Mutations in a nanobody designed against an MPN domain

The target was the MPN domain of UPF0758 protein PCC7424_2073 from Gloeothece citriformis.

Target sequence: VEINDPVSAVAALSHDLMWQNQERFAIVLLNVKNQIIGTKLISIGTATETLVHPREIFREVLKQGATKLIIGHNHPSGNVAPSQEDIDLTEQLLKAATFLNFPLLDHLILGNGNHQSLRTVTDL

Starting nanobody, numbered sequentially along the chain: QVQLVESGGGLVQPRGSLRLSCAASGFVSDILLISWYRQAPGKEREMVSTIGMDIDKTNYSDSVKGRFTISRDNAKNTVYLHMNSLKPEDTAVYYCNAIADRGSPWGQGTQVTVSS

The two are predicted to dock like this:
């Protein structure tokens, strides 16, 4: 499956994220032709803990031989507006991806059939 | 968790040199990379240089490239910023920051002042 628009990215993440009752964080791993080579659930978070382990994400990127990354998480409430914590995490992961020299293409928030891209509020 | 402490700041003359240290403690094996940032009065904090802790890779901002060198001593869990050819515009509080699995902590900062 090729990722070439936001709808296809949402579809790739929806099985793990869209309708879940806890926050989850997942990744989509892509090759140079934007074809999905894997998806992985990275964490299931609580309201008070960090959802994401950057070393685990980038270790998985290297392990699978991915060249591009899409990340996503859900808001169980269905309100997909980004929190400040979401923005801060996105900027942190973008710094790491830039340092490691591969594209982080988007960070998507999913919930109850809705989605929001963090490209509009971050340096993505 | 991970804690960072900067040291080595001070007053230095133009074209002088200074070495800053960023000592990491706690869960240091969680650290992916350490960056130096600086913040001059009235300005936003800006990236200076980054080094990978498990990866042989470094980056520099254009403003310091060729003058500053970042290095690490993994036995001491310490990252160094070797600053040469210092200019008055390098005057700032220098901070280190880690990206790690258990957060992205900052140090307290160390003042570097280059006399004009």
């Amino acid at each position: 499956v090729e990722i070439n628009d936001p709808v296809s990215a949402v579809a790739a993440l929806s099985h793990d994220l869209m309708w879940q009752n806890q926050e989850r964080f997942a990744i989509v791993l892509l090759n140079v032709k934007n074809q999905i080579i894997g998806t992985k659930l990275i964490s299931i978070g609580t309201a008070t803990e960090t959802l994401v382990h950057p070393r685990e994400i980038f270790r998985e990127v290297l392990k699978q031989g991915a060249t591009k990354l899409i990340i996503g998480h859900n808001h169980p409430s269905g309100n997909v507006a980004p929190s400040q914590e979401d923005i801060d995490l996105t900027e942190q992961l973008l710094k790491a991806a830039t340092f490691l020299n591969f594209p982080l293409l988007d960070h998507l928030i999913l919930g109850n059939g809705n989605h929001q891209s963090l490209r509009t509020v971050t340096d993505l | 968790q991970v804690q960072l402490v900067e040291s080595g700041g001070g007053l230095v003359q133009p074209r002088g040199s200074l070495r800053l240290s960023c000592a990491a403690s706690g869960f240091v094996s969680d650290i992916l990379l350490i960056s130096w940032y600086r913040q001059a009065p009235g300005k936003e904090r800006e990236m200076v240089s980054t080094i990978g802790m498990d990866i042989d890779k470094t980056n520099y901002s254009d403003s310091v490239k060729g003058r500053f060198t970042i290095s690490r001593d993994n036995a001491k869990n310490t990252v160094y910023l070797h600053m040469n050819s210092l200019k008055p515009e390098d005057t700032a509080v220098y901070y280190c920051n880690a990206i790690a699995d258990r957060g992205s902590p900052w140090g307290q900062g160390t003042q570097v002042t280059v006399s004009s």

Every structure and every effect on binding described here was a computational prediction, and none was measured.

1. The variant carrying p.Leu32Phe and p.Ile99Leu was predicted to bind more weakly than the parent sequence, here the starting nanobody. Leu32 in CDR1 had rested against target Arg55 and Phe58, and Ile99 in CDR3 against target Pro54 and Gln92. The variant could not be placed reliably, so the loss could not be traced to either side chain, and neither mutation was kept.

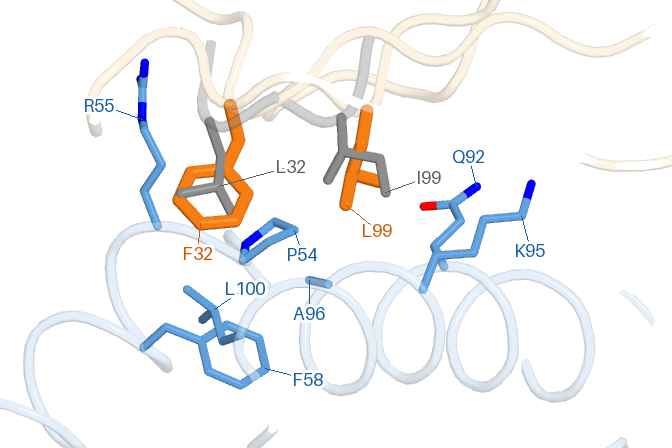
Mutations p.Leu32Phe and p.Ile99Leu, with old side chains gray, new ones orange, and target residues including Pro54, Arg55, Phe58 and Gln92 blue. These views use one predicted model apiece and draw its polar contacts as dashes; the text follows the consensus of the predictions, so the two can differ.

2. With p.Asp101Gln, the modelled interaction was strongly disfavoured. Asp101 in CDR3 had touched target His53 and Arg55 and hydrogen-bonded to the Arg55 backbone. No dependable pose emerged with glutamine, whose longer, neutral amide may have upset that arrangement without offering anything in return. The mutation was dropped.

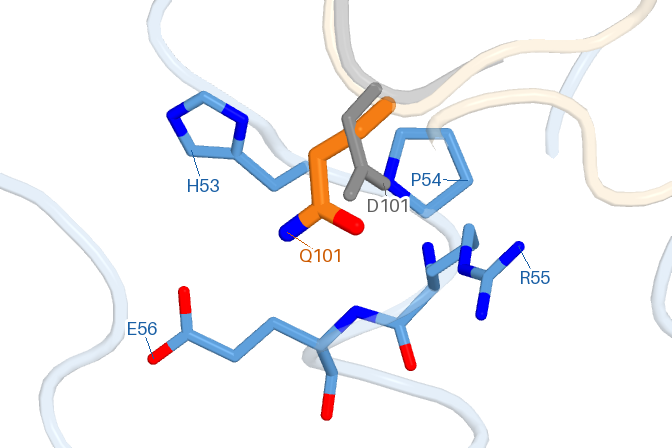
Mutation p.Asp101Gln overlaid on the parent pose, beside target His53, Pro54 and Arg55.

3. Introduced into the parent sequence, p.Ile99Asn and p.Ser104Asp produced a loss in predicted binding. Both CDR3 positions had contacted target Gln92, and Ile99 had also reached Pro54. A polar amide would plausibly suit that proline ring less well than isoleucine, but the pose was uncertain and the added charge could also have mattered. Both were discarded.

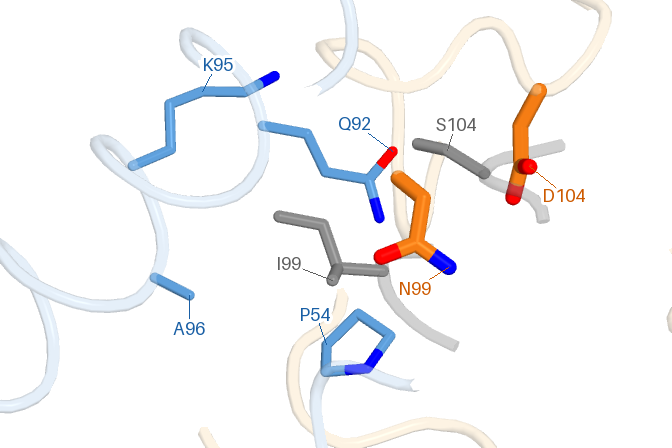
Mutations p.Ile99Asn and p.Ser104Asp overlaid on the parent pose, near target Pro54, Gln92 and Lys95.

4. Together, p.Phe27Asn and p.Asp101Phe greatly strengthened predicted binding, and this variant became the parent sequence. The nanobody shifted, and Phe101 left the aspartate's polar contacts for a hydrophobic pocket lined by target Phe25, Ile42, Ile44, Pro54, Ile57, Ile71, Leu89 and Leu93. Binder Ser29 now bonded to target Arg55 backbone to backbone, and binder Met53 settled against the same arginine. Binder Leu32 traded Arg55 for target Ala96, and binder Asp54 lost its salt bridge to Arg55. Position 27 in CDR1 made no consistent contact before or after, so burial of the new ring was the likeliest explanation, although the mutations were not separated here.

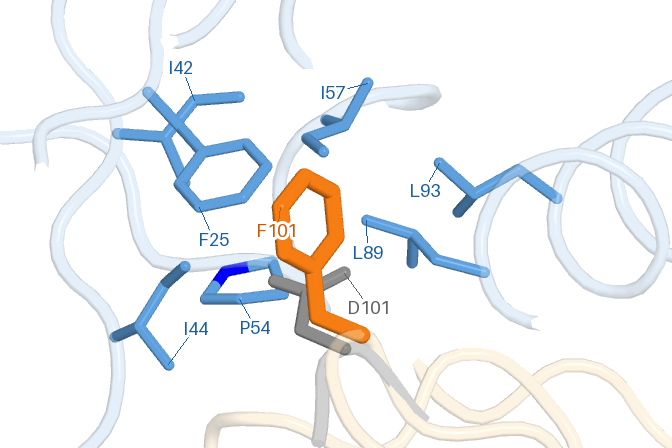
Mutation p.Asp101Phe among target Phe25, Ile42, Ile44, Ile57, Leu89 and Leu93, with the earlier binder overlaid on the variant's pose.

5. The p.Thr50Ser and p.Ser104Arg changes seemed to hurt predicted binding. Thr50 in CDR2 had leaned on target Phe99, which serine, lacking the methyl group, only grazed. Arg104 preserved the contact with target Gln92 but brought a positive charge close to target Lys95. Poorer packing, repulsion or both could have been responsible, and the parent sequence stood.

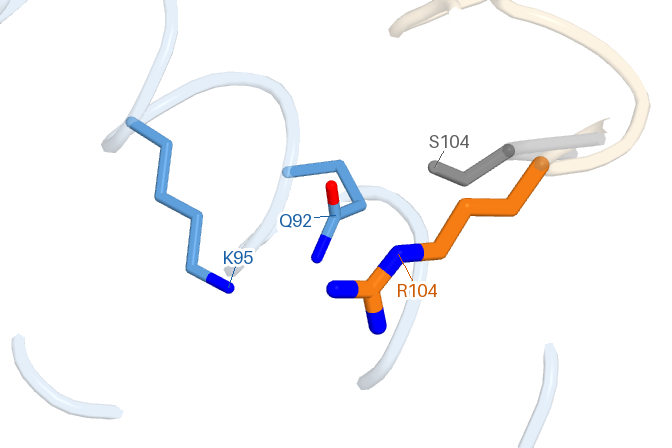
Mutation p.Ser104Arg beside target Gln92 and Lys95.

6. The variant with p.Ser29Gly and p.Asp30Trp was expected to bind more strongly than the parent sequence, and both CDR1 mutations were carried forward. Gly29 gave up the serine's contact with target His53 but retained the main-chain hydrogen bond with Arg55. Asp30 had bonded to the backbone of target Gly45, whereas Trp30 bonded to that of Ile44, presumably through its indole NH. Glycine's flexibility may have helped seat the ring, but neither mutation was tested alone.

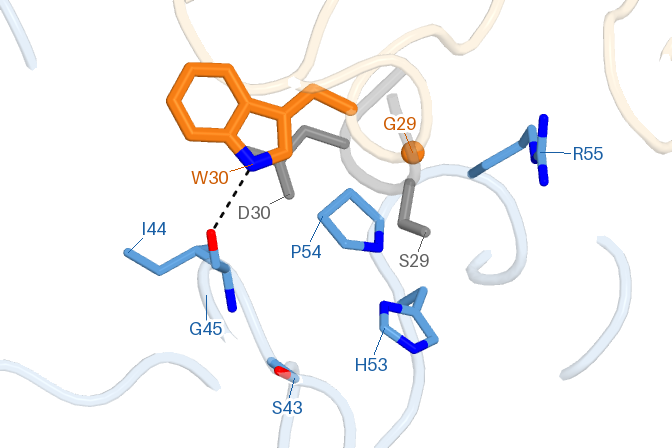
Mutations p.Ser29Gly and p.Asp30Trp with target Ile44, Gly45, His53 and Arg55.

7. With p.Asn59Glu and p.Phe101Tyr, the computed interaction was heavily disfavoured. Asn59 in CDR2 had lain against target Phe99, and binder Phe101 had occupied the hydrophobic pocket. Burying a tyrosine hydroxyl there could have been costly, as could setting a carboxylate against Phe99, but there was no trustworthy pose to distinguish these possibilities. Neither was retained.

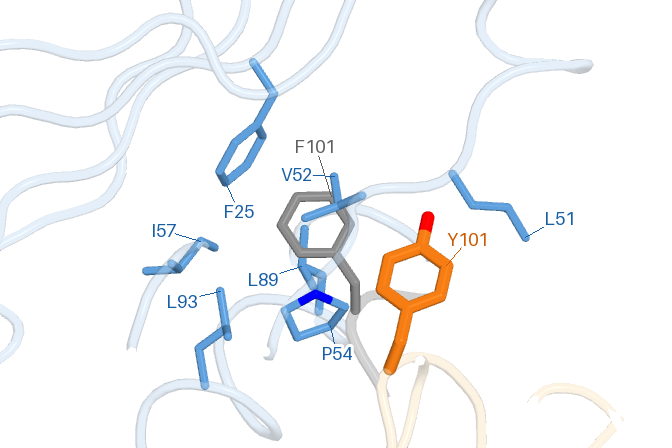
Mutation p.Phe101Tyr with target Phe25, Pro54, Ile57, Leu89 and Leu93.

8. Placed in the parent sequence, p.Ile55Leu and p.Lys57Ile caused a large loss in predicted binding and were dropped. In CDR2, Ile55 had fitted against target Phe58, Arg59 and Leu100, while Lys57 had lain along target Phe99 and Leu100 and hydrogen-bonded to the Phe99 backbone. An isoleucine side chain could not supply that bond, and leucine's different branching may have fitted poorly, though the variant's placement remained unresolved.

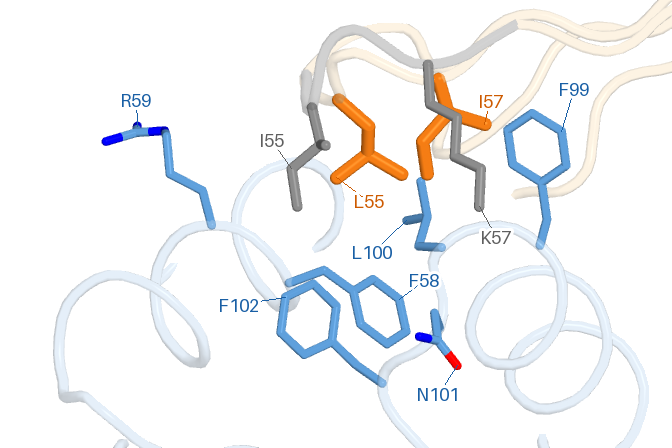
Mutations p.Ile55Leu and p.Lys57Ile overlaid on the parent pose, near target Phe58, Arg59, Phe99 and Leu100.

9. The pair p.Val28Asn and p.Arg102Met sharply weakened modelled binding. Val28 in CDR1 had only brushed target Arg55, whereas Arg102 in CDR3 had formed a salt bridge with target Glu23. Removing that charge looked the more probable cause, but with paired mutations and no settled pose this remained an inference. Both were set aside.

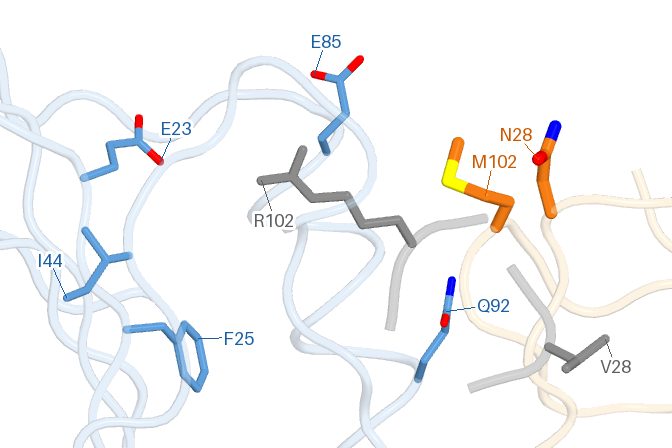
Mutations p.Arg102Met and p.Val28Asn, with target Glu23, Phe25, Ile44 and Glu85.

10. The p.Leu33Trp change appeared to hurt predicted binding badly and was not kept. Leu33 in CDR1 had nestled against Ala96, Phe99 and Leu100 on a target helix. The variant had no convincing pose; tryptophan, though also hydrophobic, was probably too bulky for that space.

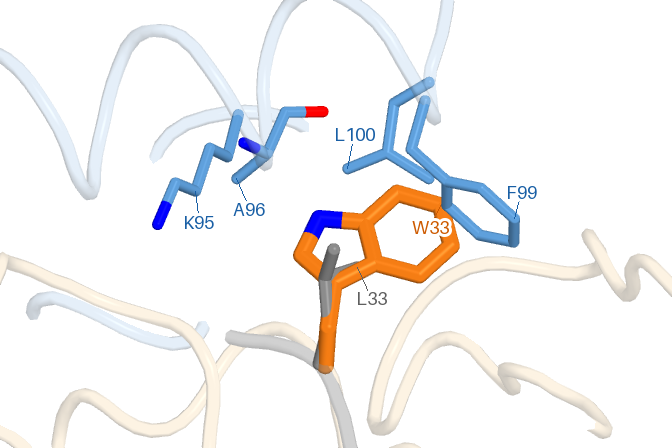
Mutation p.Leu33Trp overlaid on the parent pose, beside target Ala96, Phe99 and Leu100.

11. The variant combining p.Val28Ala and p.Phe101His was predicted to bind far more weakly than the parent sequence and was discarded. Ala28 lost the valine's marginal contact with target Arg55, and His101 lay against target His53, outside the pocket. The nanobody shifted: its Trp30 lost the bond to target Ile44, and its Leu32 moved from target Ala96 to Phe58. Binder Gly29 and Asp54 engaged Arg55 as those positions had at the start, salt bridge included. The polar imidazole was apparently a poor substitute for a phenyl ring.

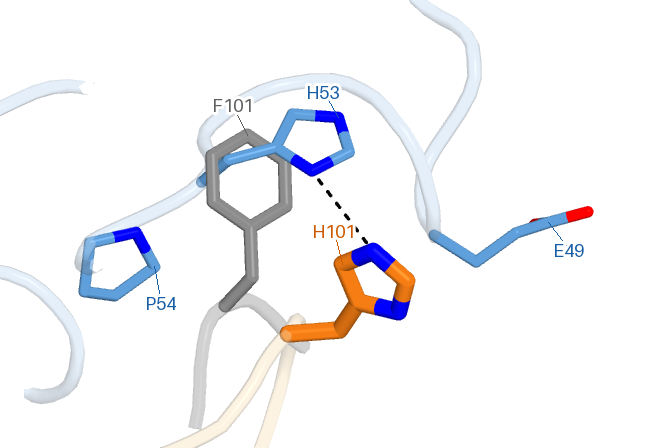
Mutation p.Phe101His near target Glu49, His53 and Pro54, with the earlier binder overlaid on the variant's pose.

12. With p.Met53Glu, the predicted interaction was strongly disfavoured. Met53 in CDR2 had packed against target Arg55, so a glutamate might have offered a salt bridge, yet no reliable complex emerged. Nonpolar contact with the arginine perhaps mattered more here than an opposite charge, and methionine stayed.

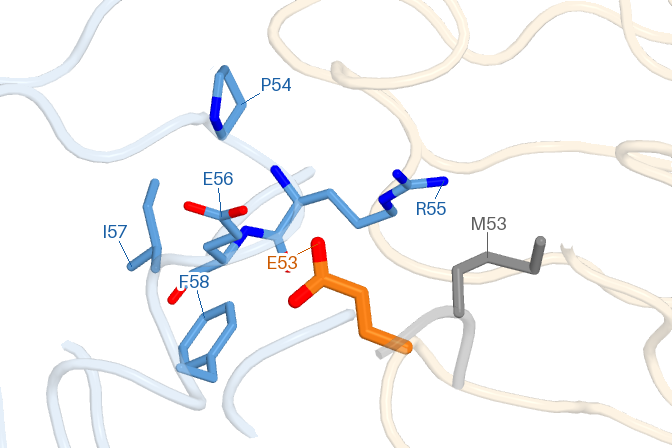
Mutation p.Met53Glu overlaid on the parent pose, near target Arg55, Glu56 and Phe58.

13. Introduced together, p.Ile99Val and p.Phe101Asp produced a large loss in computed binding, and the variant was rejected. Val99 touched target Pro54, Gln92 and Lys95, where isoleucine had by then touched only Gln92. Asp101 left the pocket for target His53, and binder Gly29, Trp30, Leu32 and Asp54 rearranged as in variant 11. The same shift with different polar residues at position 101 suggested that phenylalanine held the newer pose in place.

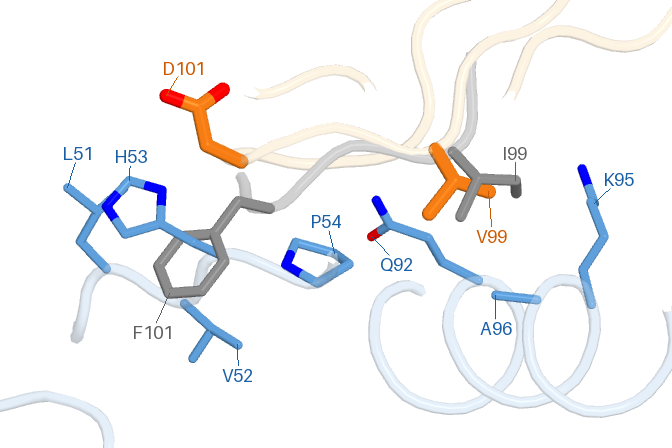
Mutations p.Phe101Asp and p.Ile99Val near target His53, Pro54, Gln92 and Lys95, with the earlier binder overlaid on the variant's pose.

14. Combining p.Leu33Tyr with p.Phe101Trp severely weakened predicted binding. Both enlarged side chains that already had close partners, Leu33 at target Ala96, Phe99 and Leu100, and Phe101 in the pocket. Crowding at either site was plausible, although the pose was too uncertain to show it. The parent sequence was retained.

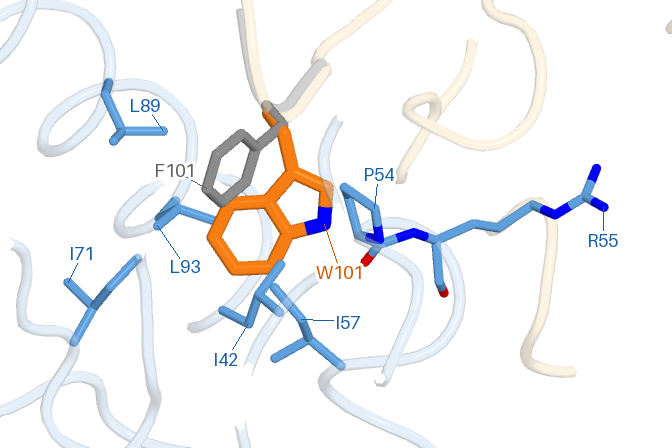
Mutation p.Phe101Trp overlaid on the parent pose, among target Ile42, Ile57, Ile71, Leu89 and Leu93.

15. The p.Asp54Gln and p.Ala100Val changes seemed to do great harm to modelled binding. Asp54 in CDR2 had contacted target Arg55 and formed a salt bridge with target Arg59, while Ala100 in CDR3 had scarcely reached target Gln92. Glutamine removed the charge and valine added a branch beside the pocket-filling residue. Without a credible pose either could have been at fault, and neither went forward.

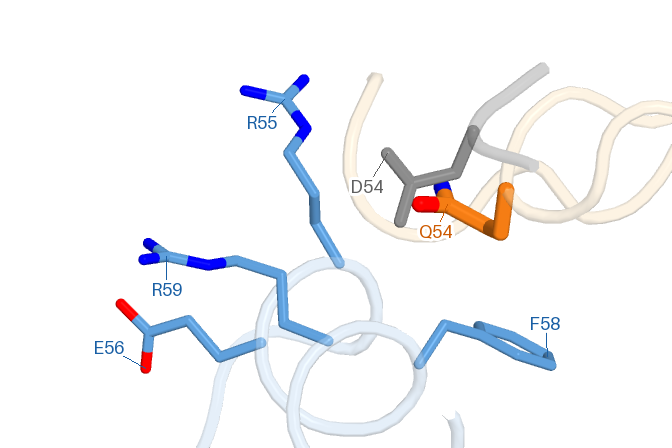
Mutation p.Asp54Gln with target Arg55, Glu56, Phe58 and Arg59.

16. The p.Ala98Ile variant was expected to bind much more weakly than the parent sequence and was dropped. Ala98 in CDR3 had made only glancing contact with target Gln92, and the variant could not be positioned with confidence. The contacts did not explain the loss; the larger side chain may have disturbed the loop itself.

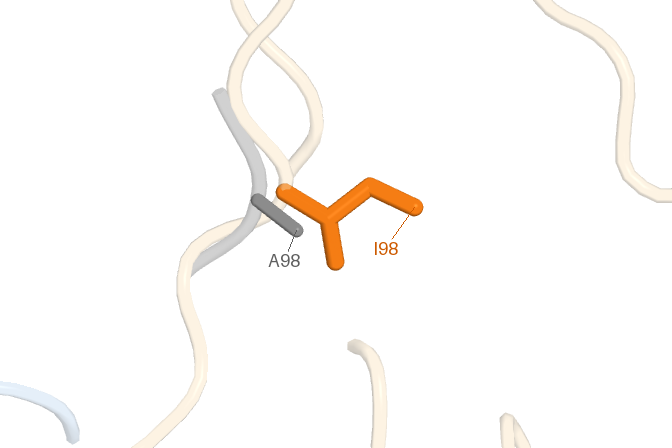
Mutation p.Ala98Ile overlaid on the parent pose, with no target residue near enough to draw.

17. With p.Trp30Tyr, the modelled interaction was greatly disfavoured. Tyr30 rested on target Thr50 and Pro54 instead of bonding to the Ile44 backbone. In CDR3, Arg102 gained contact with target Phe25, but the Gly103 backbone lost its hydrogen bond to target Gln92. The new packing apparently did not repay the lost bonds, and tryptophan stayed.

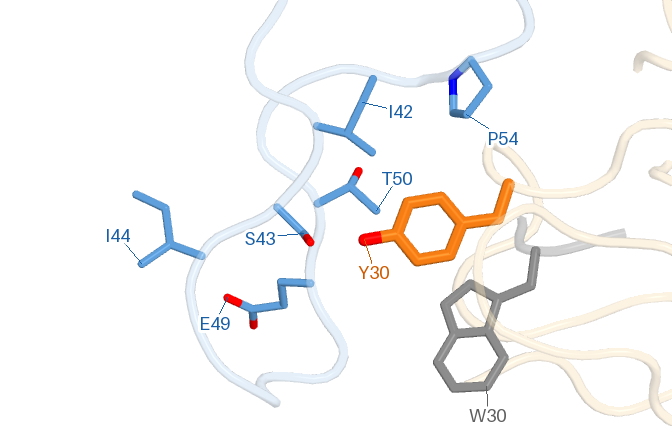
Mutation p.Trp30Tyr with target Ile44, Glu49, Thr50 and Pro54.

18. Introduced alone into the parent sequence, p.Ile99Val produced a gain in predicted binding and was kept. Val99 preserved the contact with target Gln92 and added one with Lys95, so the shorter, still beta-branched side chain may have sat more comfortably against that helix. This also pointed to p.Phe101Asp as the damaging mutation in variant 13.

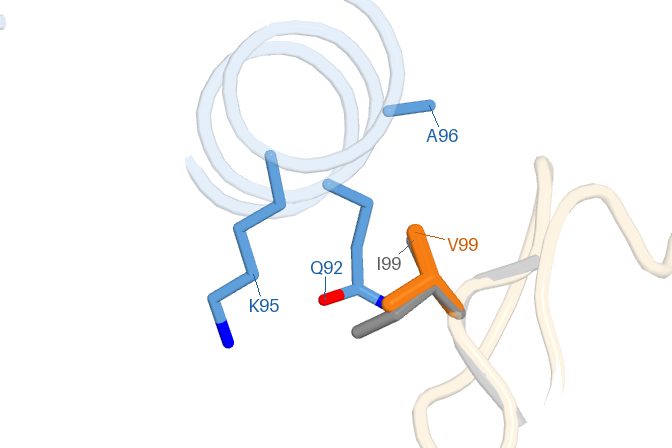
Mutation p.Ile99Val beside target Gln92, Lys95 and Ala96.

19. The mutation p.Ala100Leu drastically weakened predicted binding and was not adopted. Binder Ala100 had only skimmed target Gln92, and leucine gave no well-defined pose, so the contacts offered little explanation. Taken with variant 15, the result suggested that this part of CDR3 had little room for a larger side chain.

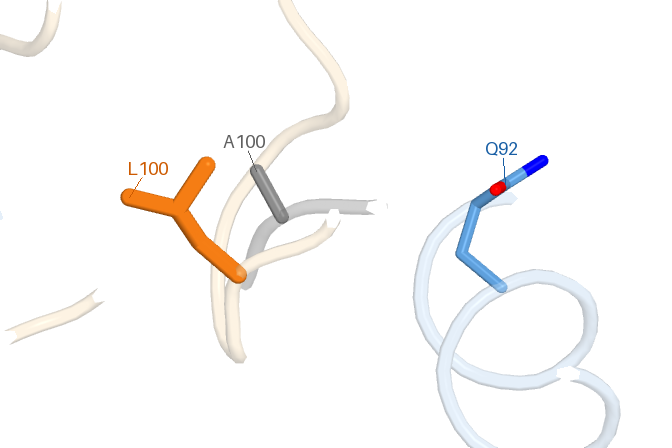
Mutation p.Ala100Leu near target Gln92.

The best design was variant 18, which carried p.Phe27Asn, p.Ser29Gly, p.Asp30Trp, p.Ile99Val and p.Asp101Phe. Its interface was modelled with confidence, and its predicted binding was far better than that of the starting nanobody.

Final sequence: QVQLVESGGGLVQPRGSLRLSCAASGNVGWILLISWYRQAPGKEREMVSTIGMDIDKTNYSDSVKGRFTISRDNAKNTVYLHMNSLKPEDTAVYYCNAVAFRGSPWGQGTQVTVSS

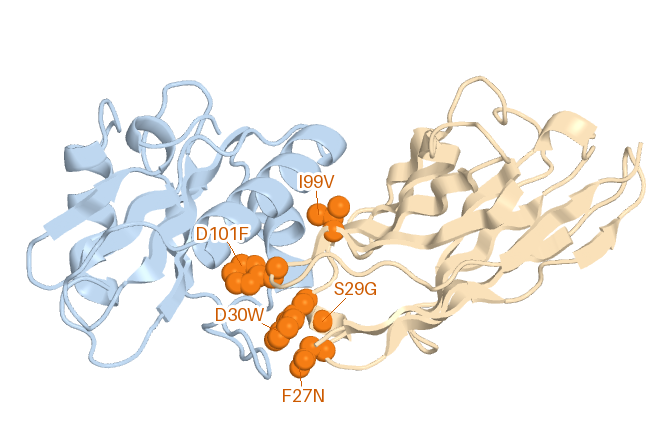
The whole final complex, with the target pale blue, the binder pale orange and side chains that differ from the start as orange spheres.

Above all, the predictions favoured phenylalanine at binder position 101, in the target's hydrophobic pocket. Along the target helix from Gln92 to Leu100, they favoured modest side chains at binder Val99, Leu33 and Thr50, with Ile55 and Lys57 packed at its end. In CDR1 they favoured Gly29 with Trp30, bonded to the backbones of target Arg55 and Ile44 respectively. The preferred design also kept binder Met53 against target Arg55, and salt bridges from binder Asp54 to target Arg59 and binder Arg102 to target Glu23, though neither bridge was tested in isolation.

On the binder, the predictions argued against polar replacements at 101, extra bulk at 33, 98 and 100, tyrosine at 30 and glutamate at 53. Larger rings at 101 and a positive charge at 104, near target Lys95, also looked best avoided, although that evidence came only from paired mutations.